Biochemist: A lone tyrosine sits among the strands of this site on a DapH/DapD/GlmU-related protein from Bacteroidaceae. The target sequence is: MIWHKRSSSAYIKYLRKKGIHIGEHCIIRAPRTARIDVSRPSLVTIGNNVDMNMNFQILTHDWASLVFRTKYNDFVNSSGHVTIGNNIYFGTNVVVLKGVTIGDNCVIGACSLVTKNIPANSVAAGVPCRGDMLNR

The starting minibinder, 87 residues long, is: GFKEVMKKNVNKKLTKKELISIFIEEFLKVKREFEFDAEESDSLGADVAEVLIEVLSAENLNAKQRKKFFKKMFKVLEKHKEKKKKN

Structural biologist: Its second and third helices lie against the site. All structures and outcomes here are computed, not measured, and may be mistaken.

Biochemist: The first trial changes the binder's aspartate 42 to glutamate and leucine 56 to alanine, both in helix 3. Asp42 hydrogen-bonds to target Thr92, including its backbone, and Leu56 rests on target Val123. Is this a stronger or weaker candidate?

Structural biologist: Much weaker, the prediction says. Glu42 keeps a bond to Thr92 but misses its backbone, and Ala56 leaves Val123. The longer acid may fit poorly, though the two swaps cannot be separated.

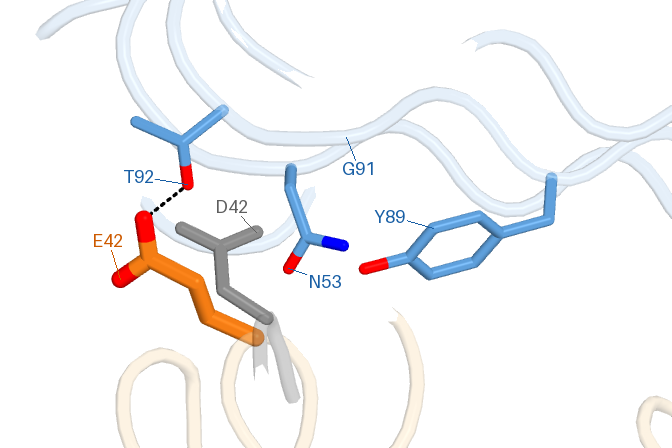
Aspartate 42 to glutamate near target Thr92, with the old side chain gray, the new one orange and target residues blue. Dashes in these pictures mark polar contacts in a single prediction; the text follows the consensus of the predictions, so the two can differ.

Biochemist: Take arginine 32 to glutamate, in helix 2, with alanine 49 to leucine, in helix 3. Arg32 hydrogen-bonds to target Asn49, while Ala49 grazes target Val107 and Val123. Does complementarity improve?

Structural biologist: No, predicted binding worsens sharply. Glu32 turns to target His25, and Leu49 still only brushes the surface. Losing the Asn49 bond for so little new packing may be the cost.

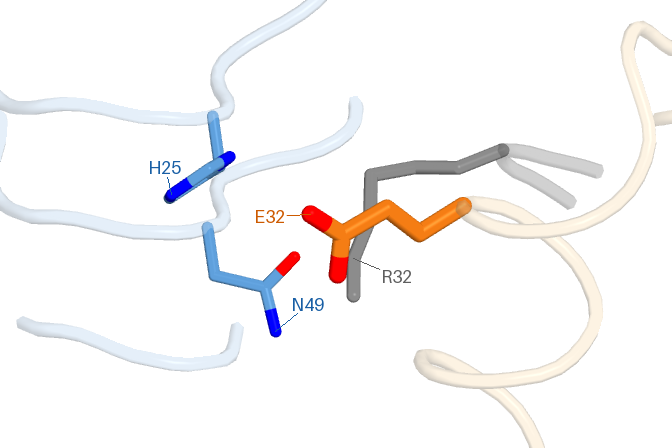
Arginine 32 to glutamate, with target His25 and Asn49.

Biochemist: What about phenylalanine 36 to glutamate and leucine 52 to lysine? Phe36, in a loop, has no steady partner; Leu52, in helix 3, covers target Val107 and Val123. Does stronger binding result?

Structural biologist: No, modelled binding is far weaker, with no reliable placement of the binder. I suspect lysine's charge is unwelcome against two nonpolar valines.

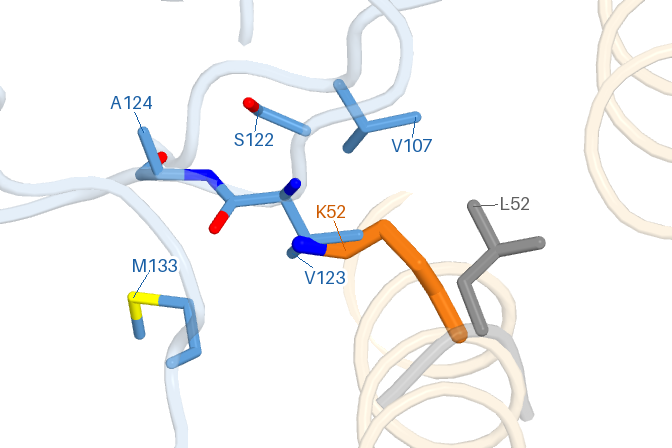
Leucine 52 to lysine, overlaid on the earlier pose beside target Val107 and Val123.

Biochemist: Next come lysine 31 to alanine, in helix 2, and alanine 49 to phenylalanine. Lys31 forms a salt bridge with target Asp51 and touches Tyr89 and the like-charged Arg29, with a backbone hydrogen bond to the latter. Ala49 hardly reaches the valines. Is tighter binding predicted?

Structural biologist: Yes, and this becomes the working design. Ala31 only skims Arg29 and Asp51, while Phe49 spreads over target Val107, Gly109, Val123 and Ala125. The ring probably fills a nonpolar gap, and relieving repulsion may offset the lost salt bridge, but neither swap is tested alone.

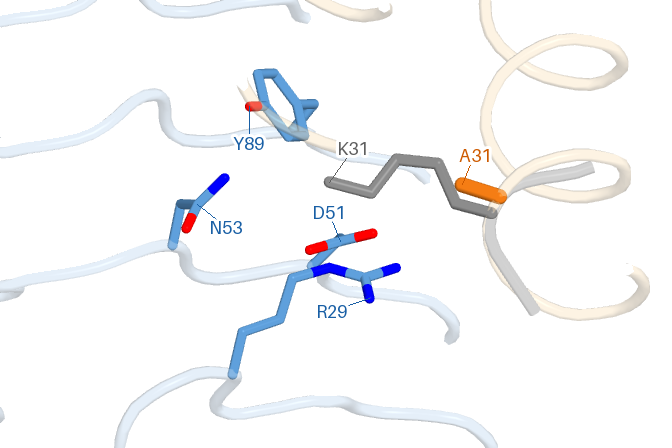
Lysine 31 to alanine, with target Arg29, Asp51 and Tyr89.

Biochemist: In helix 2, consider lysine 17 to serine and phenylalanine 27 to isoleucine. The old residues touch target Asn121 and Tyr89, respectively. Stronger or weaker?

Structural biologist: Far weaker in the model. Ser17 still meets Asn121, but the binder's Ile27 has no lasting contact. Losing aromatic packing against the tyrosine seems the likelier cause.

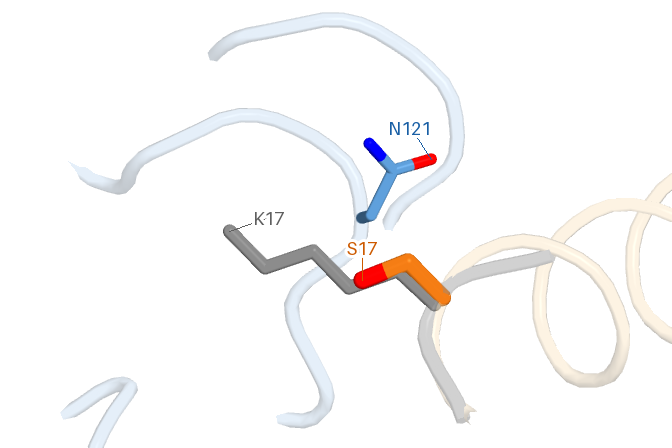
Lysine 17 to serine beside target Asn121.

Biochemist: Now phenylalanine 36 to tryptophan, aspartate 42 to glutamate and leucine 52 to lysine. In the working design, Phe36's backbone bonds to target Arg29, Asp42 bonds to Thr92, and Leu52 covers the valines. Is the fit better?

Structural biologist: No, computed binding is much worse, and no dependable pose emerges. Lysine again faces a nonpolar patch, though the other swaps could contribute.

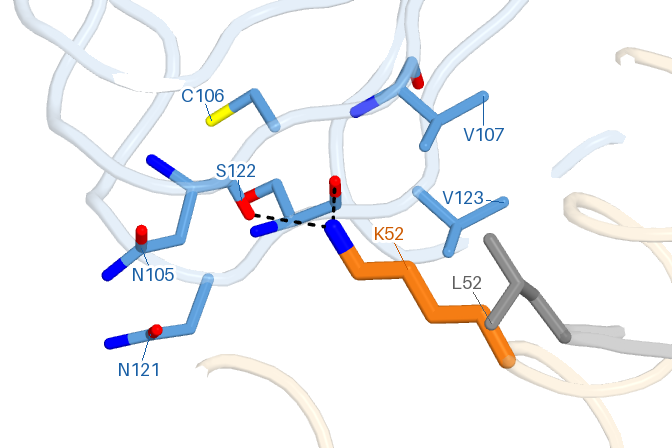
Leucine 52 to lysine, with target Val107 and Val123.

Biochemist: Back in helix 2, we have serine 21 to alanine and glutamate 25 to glutamine. Ser21 touches target Asn105, and Glu25 has no stable contact. Do they strengthen binding?

Structural biologist: Yes, stronger binding is predicted, and both swaps stay. Ala21 keeps the Asn105 contact, while Gln25 hydrogen-bonds to Asn105 and lies against target Asn87. A neutral amide can both donate and accept hydrogen bonds, which may suit these asparagines.

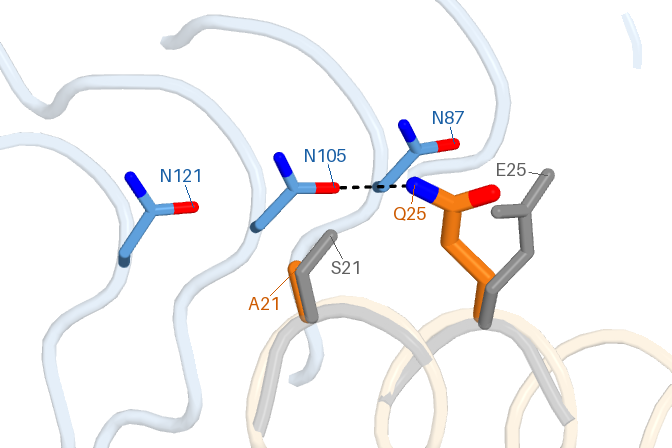
Glutamate 25 to glutamine and serine 21 to alanine, with target Asn87, Asn105 and Asn121.

Biochemist: Another trial combines phenylalanine 23 to leucine, isoleucine 24 to valine and leucine 56 to alanine. In helix 2, Phe23 has no steady partner and Ile24 meets target Asn105, Cys106 and Val107. Leu56 touches Val123. Is the variant expected to bind more strongly?

Structural biologist: Yes, it appears to, and all three carry forward. Leu23 stays off the target, Val24 keeps Asn105 and Val107, and Ala56's backbone bonds to target Asn135. Binder Ile20 and Asp42 also gain packing on target Asn121 and Met54, respectively. Smaller side chains may let the helices settle better.

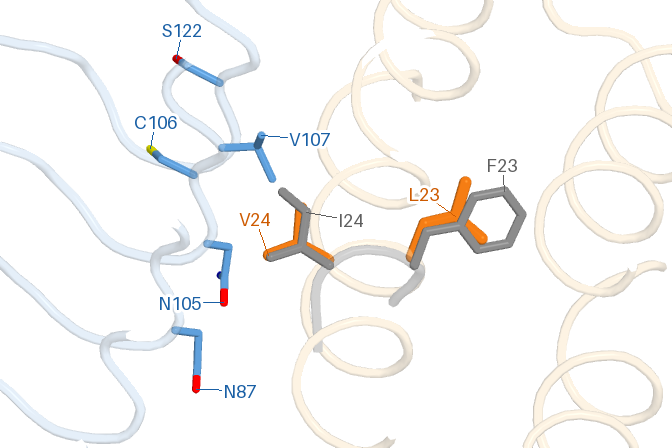
Isoleucine 24 to valine and phenylalanine 23 to leucine, with target Asn105, Cys106 and Val107.

Biochemist: Then alanine 56 to glutamine, at that Asn135 contact, and glutamine 65 to alanine, off the interface in helix 4. A stronger candidate or a weaker one?

Structural biologist: Neither; it is predicted to be about equivalent, so the working design stands. Gln56 bonds to the backbones of target Val123 and Gly131, and Ala65 remains uninvolved. It looks like an even exchange of contacts.

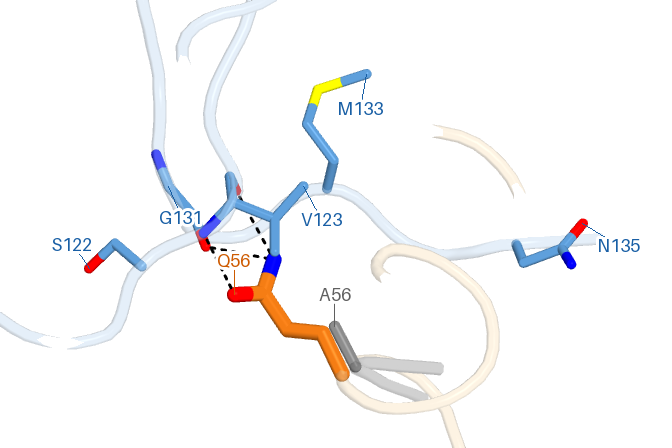
Alanine 56 to glutamine, with target Val123, Gly131 and Asn135.

Biochemist: How about isoleucine 53 to leucine and phenylalanine 69 to leucine? Ile53, in helix 3, sits on target Val123 and Leu134; Phe69, in helix 4, lacks a steady contact. Does the interface improve?

Structural biologist: No, modelled binding is essentially unchanged, and neither is kept. Leu53 shifts to target Met133, and Leu69 stays clear. One hydrophobic contact seems to substitute for another.

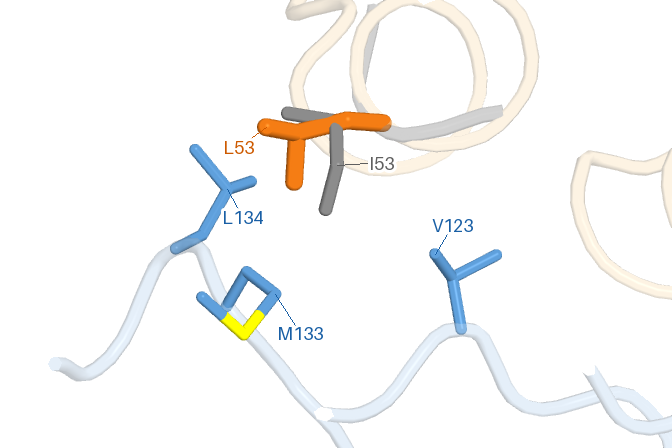
Isoleucine 53 to leucine, with target Val123, Met133 and Leu134.

Biochemist: Consider isoleucine 20 to valine, in helix 2, and leucine 52 to arginine. Ile20 touches target Asn121 and Val123, and Leu52 the valine pair. Does this outdo the working design?

Structural biologist: No, predicted binding falls steeply, leaving no trustworthy pose to inspect. As with lysine, burying a charge at position 52 is a plausible problem.

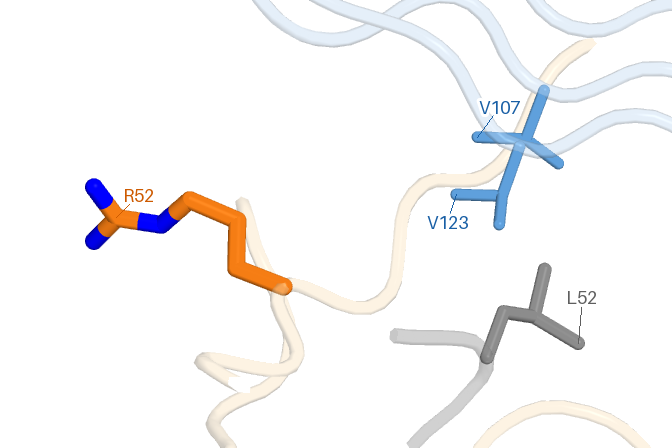
Leucine 52 to arginine, overlaid on the earlier pose beside target Val107 and Val123.

Biochemist: Next are leucine 28 to serine and serine 41 to phenylalanine. Leu28, in helix 2, nestles among target Asn49, Asn87, Ile88 and Tyr89. Ser41, in helix 3, bonds to target Arg29 and, through its backbone, Tyr89. Is binding predicted to tighten?

Structural biologist: No, it appears far weaker, and the binder's position becomes uncertain. Serine could leave a hollow where leucine sits, while phenylalanine could crowd a polar spot.

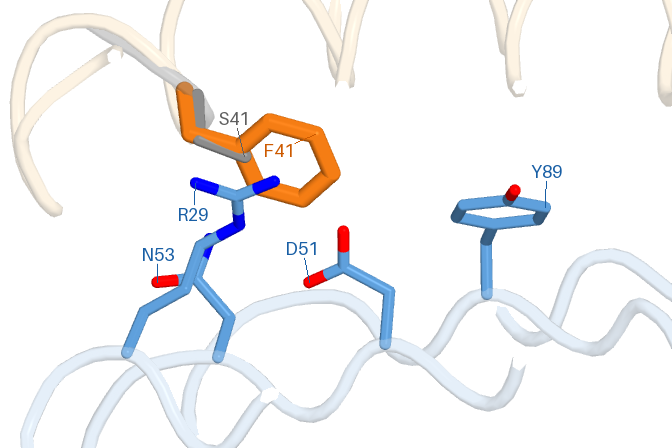
Serine 41 to phenylalanine, with target Arg29, Asp51, Asn53 and Tyr89.

Biochemist: Suppose instead serine 41 to glutamine, at the same Arg29 and Tyr89 contacts, with alanine 56 to threonine, at Asn135. Stronger or weaker?

Structural biologist: About equal by prediction, so neither is adopted. Gln41 bonds to target Arg29 and Asp51 and leans on Tyr89, while Thr56 touches Val123. Binder Leu28 loses Tyr89, perhaps cancelling any gain.

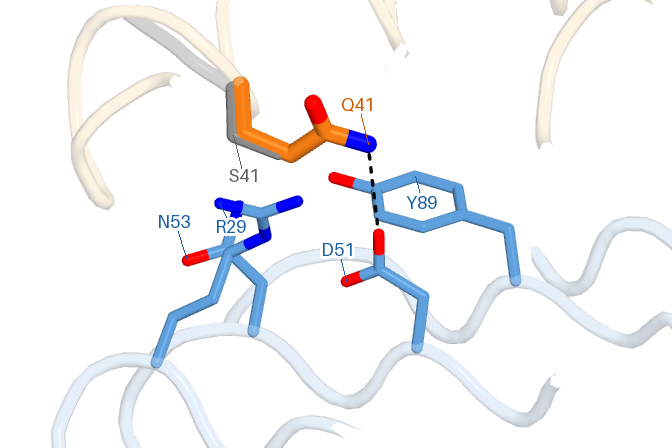
Serine 41 to glutamine, with target Arg29, Asp51 and Tyr89.

Biochemist: Along helix 3, take alanine 38 to histidine, aspartate 42 to serine and phenylalanine 49 to isoleucine. Ala38 contacts target Arg29, Asn53 and Met54; Asp42 meets Met54 and Thr92; Phe49 covers the nonpolar patch. Is complementarity better?

Structural biologist: No, computed binding worsens. His38 touches target Ala30 and Met54, Ser42 keeps only Thr92, and Ile49 only Val107. Reduced coverage of the patch probably contributes.

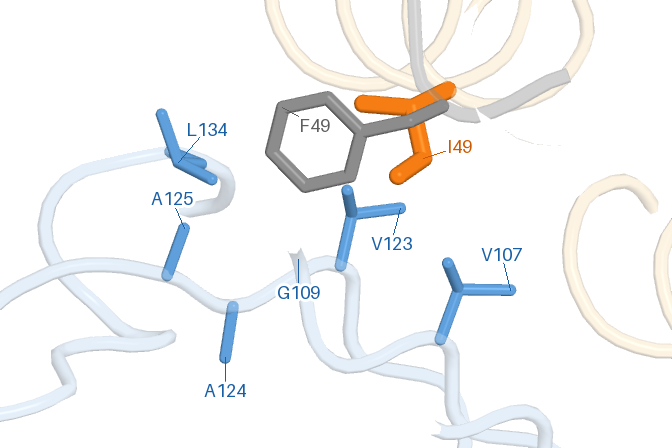
Phenylalanine 49 to isoleucine, with target Val107, Gly109, Val123 and Ala125.

Biochemist: And phenylalanine 27 to tyrosine with leucine 52 to valine? Phe27 lies against target Tyr89 and Val107, and Leu52 against Val107 and Val123. Does binding strengthen?

Structural biologist: No, it weakens greatly in the prediction, with no credible pose to explain why. The added hydroxyl might be awkward to bury, or valine too short.

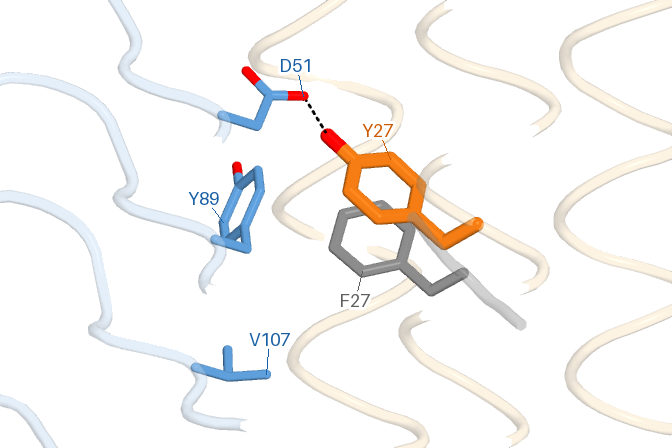
Phenylalanine 27 to tyrosine, with target Asp51, Tyr89 and Val107.

Biochemist: Now alanine 21 to glycine, phenylalanine 27 to tryptophan and aspartate 42 to asparagine. On the target, Ala21 touches Asn105, Phe27 meets Tyr89 and Val107, and Asp42 meets Met54 and Thr92. Is stronger binding expected?

Structural biologist: No, much weaker binding is. Gly21 scarcely reaches Asn105, Trp27 keeps both partners, and Asn42 bonds to target Asn53 and Tyr89 instead. Binder Ala31 and Ser41 lose their backbone bonds to the target. Glycine may loosen the helix, or the other swaps may nudge the binder out of place.

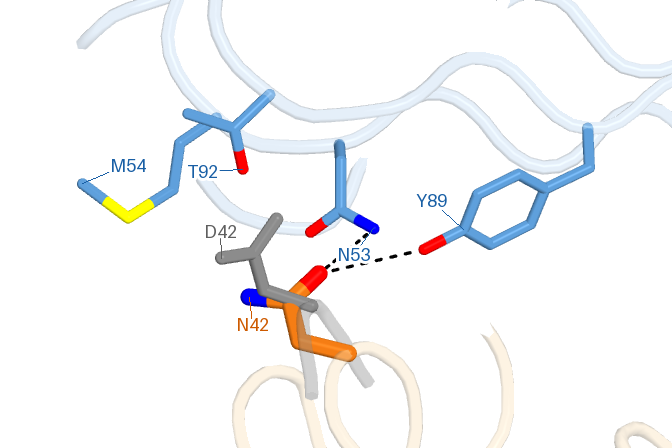
Aspartate 42 to asparagine, with target Asn53, Met54, Tyr89 and Thr92.

Biochemist: What of isoleucine 20 to asparagine and alanine 21 to leucine? Ile20 rests on target Asn121 and Val123, and Ala21 on Asn105. A stronger or weaker candidate?

Structural biologist: Far weaker, as modelled. Asn20 bonds to the Asn105 backbone and touches target Leu134. Leu21 still meets Asn105, but binder Val24 loses it, and Gln25 loses both its asparagine partners. The new pair seems to displace useful neighbouring contacts.

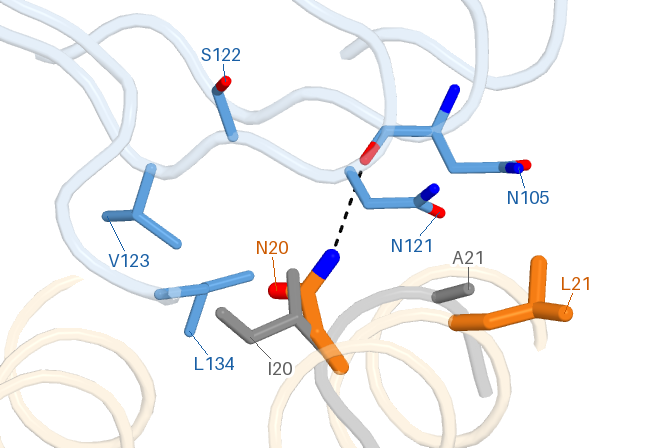
Isoleucine 20 to asparagine and alanine 21 to leucine, with target Asn105, Asn121, Val123 and Leu134.

Biochemist: Which design comes out best overall?

Structural biologist: The working design carrying Ala21, Leu23, Val24, Gln25, Ala31, Phe49 and Ala56. It is predicted to bind far better than the start, with a confidently modelled interface. Its sequence is: GFKEVMKKNVNKKLTKKELIAILVQEFLKVAREFEFDAEESDSLGADVFEVLIEVASAENLNAKQRKKFFKKMFKVLEKHKEKKKKN

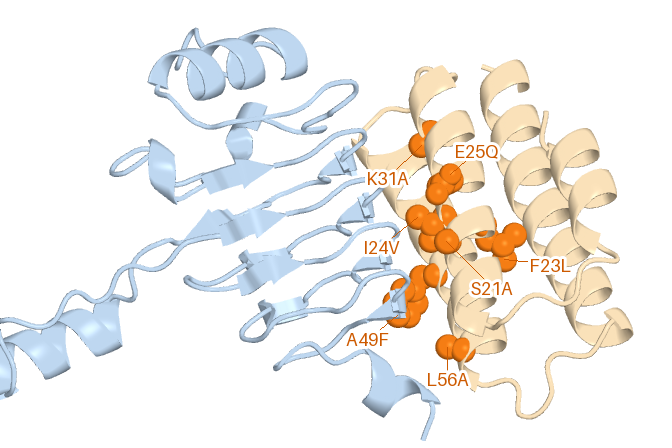
The whole final complex, with the target pale blue, the binder pale orange and side chains that differ from the start as orange spheres.

Biochemist: So what does this target want from a binder?

Structural biologist: The predictions favor nonpolar cover for target Val107 and Val123, supplied by binder Phe49 and Leu52 with Ile20 and Val24 alongside, and they favor Phe27 and Leu28 against target Tyr89. Around that core, they prefer a small Ala21 and Ala31, plus hydrogen-bonding partners: Gln25 for target Asn105, Arg32 for Asn49, Ser41 for Arg29 and Asp42 for Thr92. The binder tolerates glutamine at 41, leucine at 53 and several residues at 56.

Because the swaps come in groups, individual blame remains an inference. Still, the predictions argue against a positive charge at 52, smaller side chains at 28 or 49, a bulky ring at 41, and replacing Phe27 or Asp42, even with close chemical relatives.